Interviewer: An arginine reaches from a strand of the target toward our antibody's heavy chain. The target is a histidine kinase/HSP90-like ATPase domain-containing protein from Micrococcaceae.

Its sequence: MSSQFGLRAAAVPESLELIHELLEEVWVGEPGIEPMDRIRFETALIEVASNIIEHSQPASTDPVRFVLAVECEPERLYAEFTDNARPAGIDLGAAELPDDMSGSGRGLALAKVALDQFSYAKEDKGNRWTLLCRRKSAATATR

The starting antibody Fv: VH: QVQLVQSGAEVKKPGASVKVSCKAFGYTFTSYDIHWVRQAPGQGLEWVGWIDPEDGETNYAQKFQGRVTMTRDTSISTAYMELSRLRSDDTAVYYCARHDSRMVALDIWGQGTMVTVSS VL: DIQMTQSPSSVSASVGDRVTIACRASESRVGILNWYQQRPGKAPQLLIYARSKLQSGVPSRFSGSGSGTDFTLTINSLQPEDFATYYCQQITFHSSTFGGGTKLEIK

A model of the two together, with the target as the first chain:
Amino acid sequence: MSSQFGLRAAAVPESLELIHELLEEVWVGEPGIEPMDRIRFETALIEVASNIIEHSQPASTDPVRFVLAVECEPERLYAEFTDNARPAGIDLGAAELPDDMSGSGRGLALAKVALDQFSYAKEDKGNRWTLLCRRKSAATATR
Amino acid sequence: QVQLVQSGAEVKKPGASVKVSCKAFGYTFTSYDIHWVRQAPGQGLEWVGWIDPEDGETNYAQKFQGRVTMTRDTSISTAYMELSRLRSDDTAVYYCARHDSRMVALDIWGQGTMVTVSS
Amino acid sequence: DIQMTQSPSSVSASVGDRVTIACRASESRVGILNWYQQRPGKAPQLLIYARSKLQSGVPSRFSGSGSGTDFTLTINSLQPEDFATYYCQQITFHSSTFGGGTKLEIK
């Protein structure tokens, strides 16, 4: 009972709607996911996407774009963003993450709290973000 | 109906260049990336790169960086791939394919263009 | 870079058989996984996208599954028109890597 969902989009605010649509497909396709796991995963995914949209710097004159892959497995929800931006320069292992200056209280710190695993890696031509939530119960996996 | 139609076969000498065209029909050309994939005789598929027809942005596989140039002409819904400094191991069928951003997959393929490099 | 290894490289099977083709990624960071069918002398065609979703017009005897680094394409009740070569593909923003292919011969 493993499924995958994908999206390629530009790093613009309008693309958050596409991510919400993707997540709706995940919830419909995998109805056994516990509501709290949905909330944690969605919160983290939106905060990381918002960070890419708001803070990524183009490596060239080309706009920032990304591919999002979401995997739903019996024991976990997993997502991976890959993009074409300059290295984010983020240390997710630091004792405190930089907070957004917006005052909203949202950001990479919220994503880190919501996830069981959250990592960042610089790649040759961009960035890779990895998000993992362990599901509350494998026994409620899709039927 | 929705289709990609490629230019005809080419025979080239080592050191030359080749330019393959890929014309789109039945859909909005600028809304989908075009990927190029090649297949040497009896071999598997090898990704060359993609072009975004809307703004001309490209991304090439490292193997082809410096030898491949992808362009497009939106007025005739046509993408192009040019490969320079040809070698005998560039002999292959070259395919263009449409990338659908919701599937994240190559959903429509051209018929292929055979490029033969021989001395 | 991620390498995609397909096995077997070829298989011979009879009409009506169930055939399973494997694709293994060198790392667990596989992007979106797709399957393509290429009939002799023809261009490849999208068969399955996002690991398990059938492209429009693909018969239900085809299915895709897997997780982590191990993925499978299954053909239930093999038909004569399924004689083809099958390729898996991993795709992220930066890379697209095809497996080496599995040639299916019907006998």
């Amino acid at each position: 009972m493993s499924s995958q969902f994908g999206l390629r989009a530009a790093a613009v605010p309008e693309s958050l709607e596409l991510i919400h649509e993707l997540l709706e497909e995940v919830w419909v396709g995998e109805p056994g996911i516990e509501p709290m796991d949905r909330i944690r995963f969605e919160t983290a995914l939106i905060e990381v996407a918002s960070n890419i949209i708001e803070h990524s710097q183009p490596a060239s004159t080309d706009p920032v774009r990304f591919v999002l892959a979401v995997e739903c497995e019996p024991e976990r929800l997993y997502a991976e963003f890959t993009d074409n931006a300059r290295p984010a320069g983020i240390d997710l292992g630091a004792a405190e993450l930089p907070d957004d200056m917006s005052g909203s209280g949202r950001g990479l710190a919220l994503a880190k709290v919501a996830l069981d695993q959250f990592s960042y890696a610089k790649e040759d031509k961009g960035n890779r973000w990895t998000l993992l939530c362990r599901r509350k119960s494998a026994a409620t996996a899709t039927r | 109906q929705v289709q990609l139609v490629q230019s005809g076969a080419e025979v080239k000498k080592p050191g030359a260049s080749v330019k393959v065209s890929c014309k789109a029909f039945g859909y909005t050309f600028t809304s989908y990336d075009i990927h190029w994939v090649r297949q040497a005789p009896g071999q598997g598929l090898e990704w060359v790169g993609w072009i975004d027809p809307e703004d001309g942005e490209t991304n090439y596989a490292q193997k082809f960086q410096g030898r491949v140039t992808m362009t497009r002409d939106t007025s005739i819904s046509t993408a192009y791939m040019e490969l320079s400094r040809l070698r005998s191991d560039d002999t292959a069928v070259y395919y263009c394919a449409r990338h659908d951003s919701r599937m994240v997959a190559l959903d429509i393929w051209g018929q292929g263009t055979m490029v033969t490099v021989s001395s | 870079d991620i390498q995609m290894t397909q096995s077997p490289s070829s298989v011979s099977a009879s009409v009506g058989d169930r055939v399973t083709i494997a694709c293994r990624a060198s790392e667990s960071r596989v992007g979106i996984l797709n399957w393509y069918q290429q009939r002799p002398g023809k261009a490849p065609q999208l068969l399955i996208y996002a690991r398990s979703k059938l492209q429009s017009g693909v018969p239900s005897r085809f299915s895709g599954s897997g997780s982590g680094t191990d993925f499978t394409l299954t053909i239930n009740s093999l038909q004569p028109e399924d004689f083809a070569t099958y390729y898996c593909q991993q795709i992220t923003f930066h890379s697209s890597t095809f497996g080496g292919g599995t040639k299916l011969e019907i006998k």

How should we read the candidates?

Designer: Every structure and outcome here is a computed prediction, untested by experiment. That arginine is target R8. Numbering is sequential along each chain; antibody residues are labelled heavy or light, and the rest are the target's. Each candidate is compared with the template, the best design so far.

Interviewer: Heavy E57 forms a salt bridge with target R65, hydrogen-bonds to N84 and lies against D62. The light G31 backbone bonds to Q4. Do heavy E57N and light G31R diminish binding?

Designer: Yes, predicted binding is diminished. Heavy N57 touches only D62. Light R31 keeps the backbone bond, but neighbouring light I32 loses Q4 and G6. Lost charge or added bulk could be responsible.

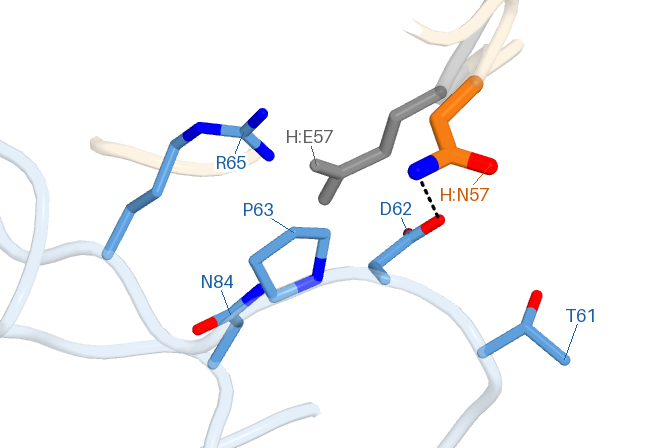
Heavy E57N near target D62, R65 and N84, with the old side chain gray, the new orange and the target blue. Here and below, any dashes link polar atoms that lie close in one sampled model; the text counts only contacts that most of the models share.

Interviewer: Light R29 rests against the like-charged target R128. Light R51 pairs with E71, bonds to S2 and touches Q4. Do light R29S and R51D improve on the template?

Designer: No, predicted binding declines sharply, with no reliable placement of the antibody. An aspartate facing target E71 probably turns attraction into repulsion.

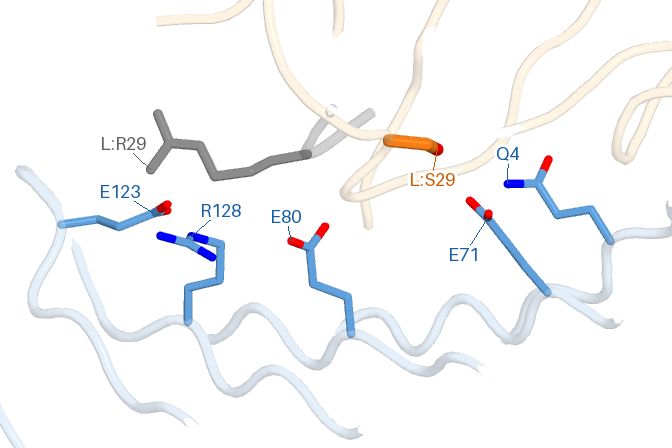
Light R29S overlaid on the template's pose, near target E80, E123 and R128.

Interviewer: Heavy H99 leans on target R8, and light I32 on Q4, G6 and A69. True or false: heavy H99D with light I32Y strengthens binding.

Designer: False; modelled binding gets far weaker, and the arrangement is uncertain. Tyrosine may be too large to sit against the strands, though the mutations' effects can't be separated.

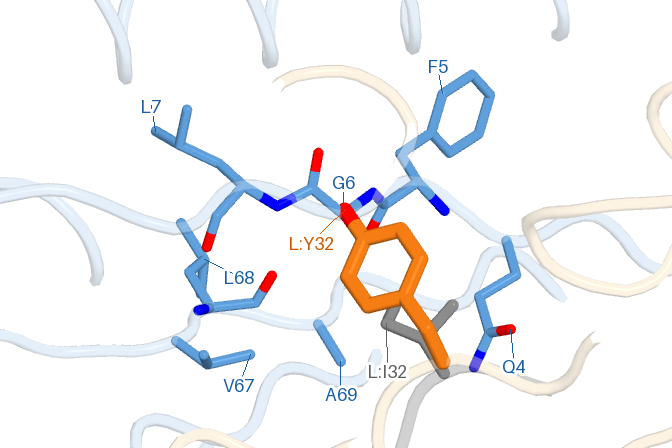
Light I32Y overlaid on the template's pose, near target Q4, G6 and A69.

Interviewer: Heavy V104 covers target G6 and L7, while light G31 bonds to Q4. Predict how heavy V104A with light G31D affects complex formation.

Designer: It is predicted to be strongly disfavoured. No dependable structure emerges, but alanine would offer less hydrophobic surface, and aspartate would bring negative charge near target E71 and E80.

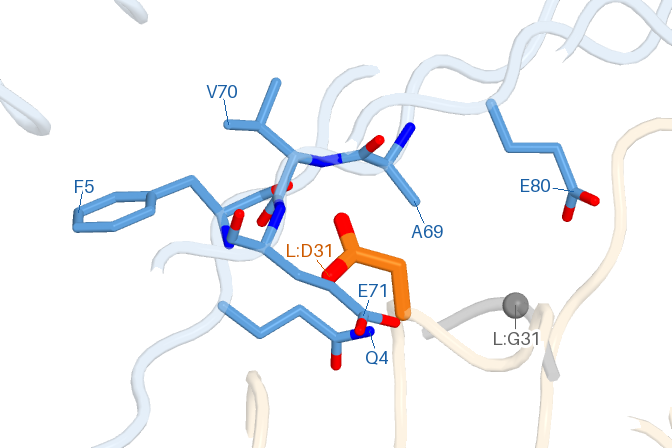
Light G31D overlaid on the template's pose, near target Q4, E71 and E80.

Interviewer: Heavy S101 touches target R8 and bonds to it backbone to backbone; heavy V104 covers G6 and L7. Is binding diminished by heavy S101P and V104L?

Designer: No, predicted binding is enhanced, and this becomes the template. Heavy P101 keeps the backbone bond, and heavy L104 extends its reach to R8. Proline may stiffen the loop while leucine fills more space, apparently outweighing some lost packing at heavy H99 and light I32.

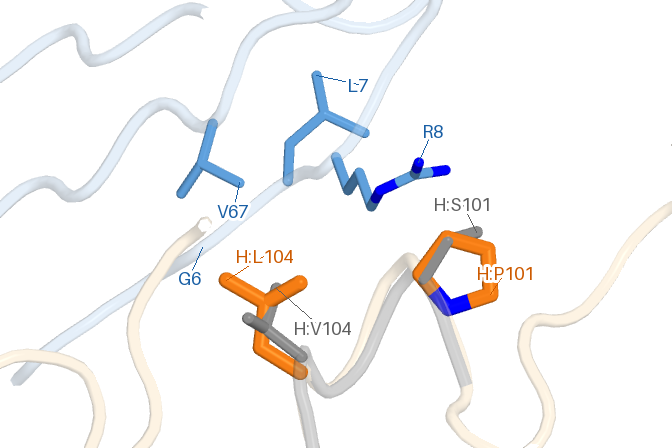
Heavy V104L and S101P with target G6, L7, R8 and V67.

Interviewer: Heavy E57 still meets target D62, R65 and N84, and heavy P101 holds R8. Compared with the template, do heavy E57H and P101L improve binding?

Designer: No, computed binding falls steeply. Heavy H57 hydrogen-bonds to D62 but gives up R65 and N84, while heavy L101 keeps the R8 contacts. The likely costs are a missing negative charge and a looser loop.

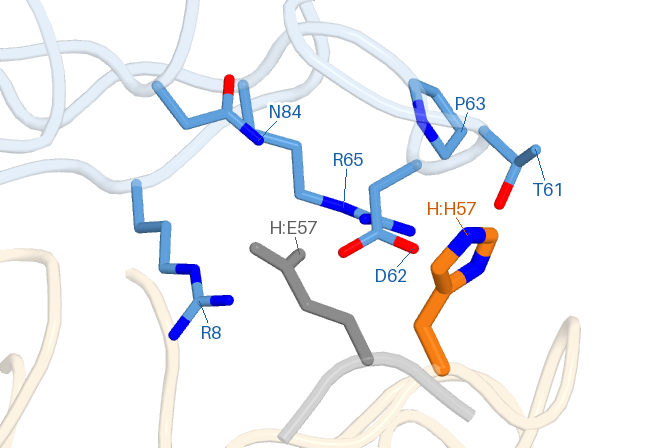
Heavy E57H with target D62, R65 and N84.

Interviewer: Heavy N59 grazes target K125, and light I32 rests on Q4. True or false: heavy N59G with light I32V strengthens binding.

Designer: False; it is predicted to weaken. Heavy G59 makes no lasting contact, light V32 only brushes Q4 and G6, and heavy E57 loses its N84 bond. The smaller residues probably leave a slacker fit.

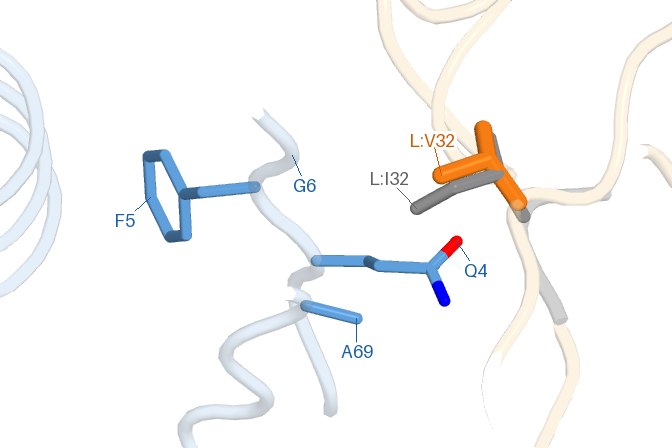
Light I32V with target Q4, G6 and A69.

Interviewer: Heavy D33 forms a salt bridge with target R8, whose backbone heavy P101 holds. What do you predict for heavy D33E with P101L?

Designer: Complex formation is predicted to be disfavoured. Both new residues still engage R8, but heavy D55 loses its contact with P63 and heavy E57 its bond to N84. The longer acid may displace its neighbours, or the loop may miss proline's rigidity.

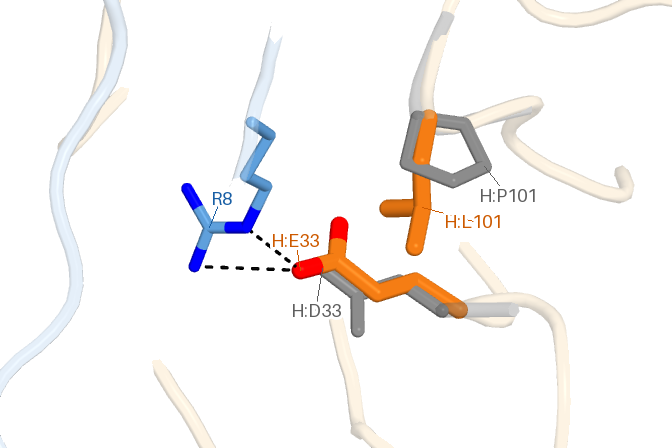
Heavy P101L and D33E with target R8.

Interviewer: Heavy E57 contacts target D62, R65 and N84. Light R29, beside R128, pairs with E123 in this template. Do heavy E57D and light R29T diminish binding?

Designer: No, predicted binding is about the same, so the template stays. Heavy D57 keeps only D62, light T29 just skims E71, and light F93 gains a backbone bond to R8. The lost salt bridges seem dispensable, so negative charge at heavy 57 may matter more than exact pairing.

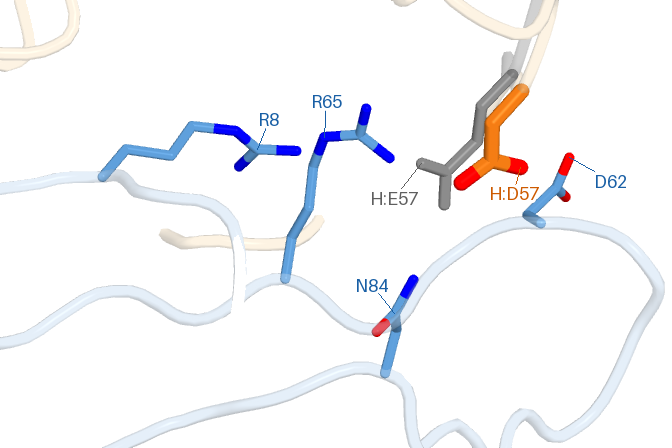
Heavy E57D with target D62, R65 and N84.

Interviewer: Light R29 pairs with target E123, and light R51 engages E71, S2 and Q4. Does the light R29Y and R51E candidate bind better than the template?

Designer: No, expected binding drops greatly, and no trustworthy pose emerges. Since light 29 appears to tolerate threonine, suspicion falls on the acid facing E71, though tyrosine's bulk could contribute.

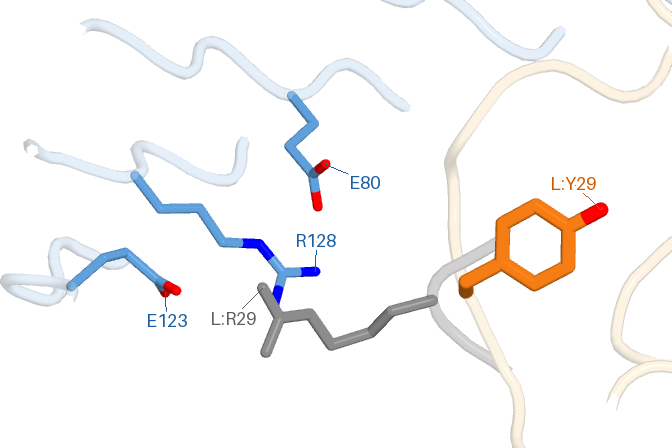
Light R29Y overlaid on the template's pose, near target E80, E123 and R128.

Interviewer: Heavy H99 now only brushes target R8, and heavy L106 has no consistent target contact. True or false: heavy H99E with L106F strengthens binding.

Designer: True, predicted binding improves greatly, and this becomes the template. Heavy E99 lies against R8 and forms a salt bridge, a plausible source of the gain. Heavy L104 adds V67, and heavy D33 pairs with R65 as heavy D55 lets go. Heavy F106 stays off the target, so contacts can't explain any contribution it makes.

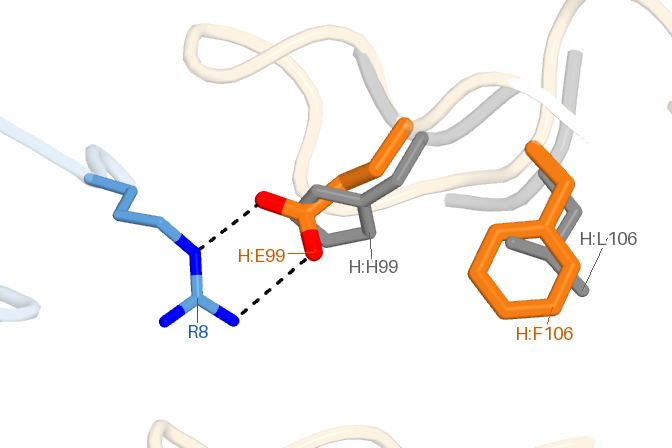
Heavy H99E and L106F with target R8.

Interviewer: Here heavy N59 hydrogen-bonds to target K125, and heavy E99 pairs with R8. Predict the effect of heavy N59Q with E99D.

Designer: Complex formation is predicted to be disfavoured. Heavy D99 keeps the salt bridge without the packing, heavy Q59 hardly reaches K125, and light T92 and F93 lose backbone bonds to R8. That suggests length counts alongside charge at heavy 99, although the lost K125 bond may also matter.

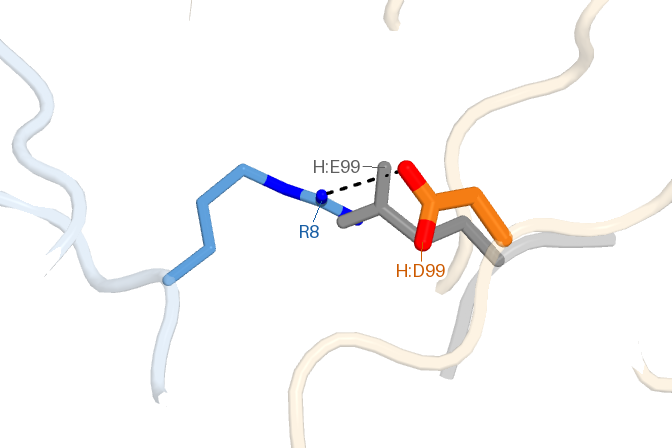
Heavy E99D with target R8.

Interviewer: Heavy E99 pairs with target R8; light R51 pairs with E71 and bonds to S2 and Q4. Is binding diminished by heavy E99W with light R51Q?

Designer: Yes, modelled binding is severely diminished, leaving the pose unresolved. Neither neutral replacement can form a salt bridge, and tryptophan may also crowd R8.

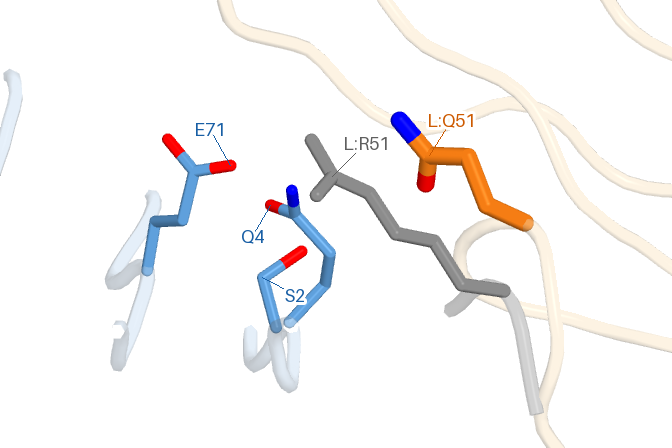
Light R51Q with target S2, Q4 and E71.

Interviewer: Light F93 nestles against target R65, F66, V67, T82, D83 and N84, and light R51 holds S2, Q4 and E71. Do light R51P and F93P improve on the template?

Designer: No, predicted binding declines sharply. Light P51 touches only Q4. Light P93 retains a backbone bond to R8 but packs against T82 alone. Proline probably replaces neither arginine's charged reach nor the broad aromatic ring.

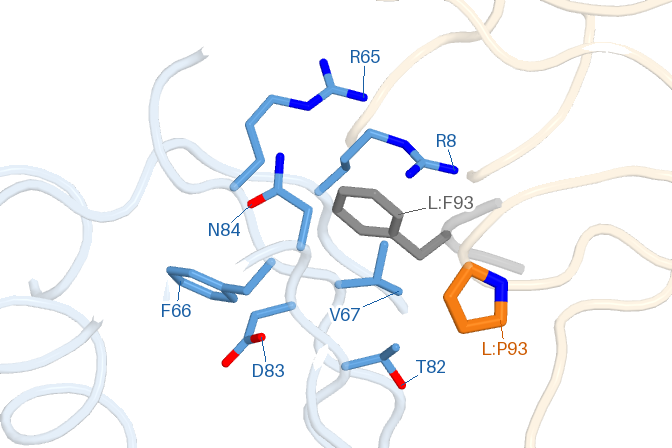
Light F93P with target R8, R65, V67 and T82.

Interviewer: Heavy D55 lies against target D62 and P63, and light F93 covers that same patch around V67. True or false: heavy D55R with light F93E strengthens binding.

Designer: False; computed binding gets far weaker. Light E93 gains a salt bridge to R8 and keeps most neighbours, but heavy R55 touches only P63, and heavy E57 loses its R65 pairing. Burying a charge in place of the ring is probably costly, and the new arginine may disturb the acids around R65.

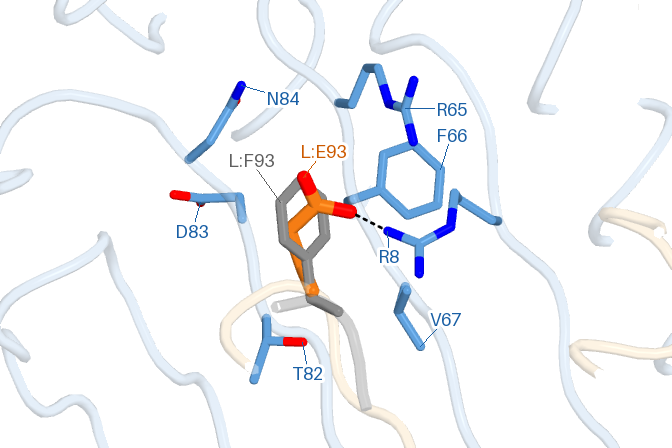
Light F93E with target R8, R65, V67 and T82.

Interviewer: Which design comes out best overall?

Designer: The one carrying heavy H99E, S101P, V104L and L106F. It has a confidently modelled interface and is predicted to bind far better than the start.

Its sequence: VH: QVQLVQSGAEVKKPGASVKVSCKAFGYTFTSYDIHWVRQAPGQGLEWVGWIDPEDGETNYAQKFQGRVTMTRDTSISTAYMELSRLRSDDTAVYYCAREDPRMLAFDIWGQGTMVTVSS VL: DIQMTQSPSSVSASVGDRVTIACRASESRVGILNWYQQRPGKAPQLLIYARSKLQSGVPSRFSGSGSGTDFTLTINSLQPEDFATYYCQQITFHSSTFGGGTKLEIK

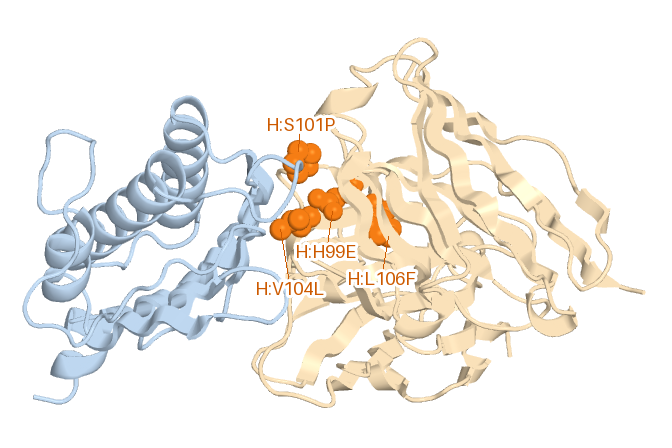
The final complex, with the target pale blue, the antibody pale orange and the mutated side chains as orange spheres.

Interviewer: So what does this target want from a binder?

Designer: The predictions favour surrounding target R8 with acids and close packing: glutamate at heavy 99, aspartate at heavy 33, proline at heavy 101 and leucine at heavy 104. They also favour acids near target R65, including heavy 57. On the light chain, they prefer arginine at 51 facing target E71, isoleucine at 32 against the strand, and phenylalanine at 93 across the V67 patch. Light 29 looks more forgiving.

They argue against removing or reversing the charge at light 51, replacing the ring at light 93, shrinking the hydrophobic contacts, or adding bulk at light 31 and 32. Because the mutations come in pairs, each preference for a single position remains an inference.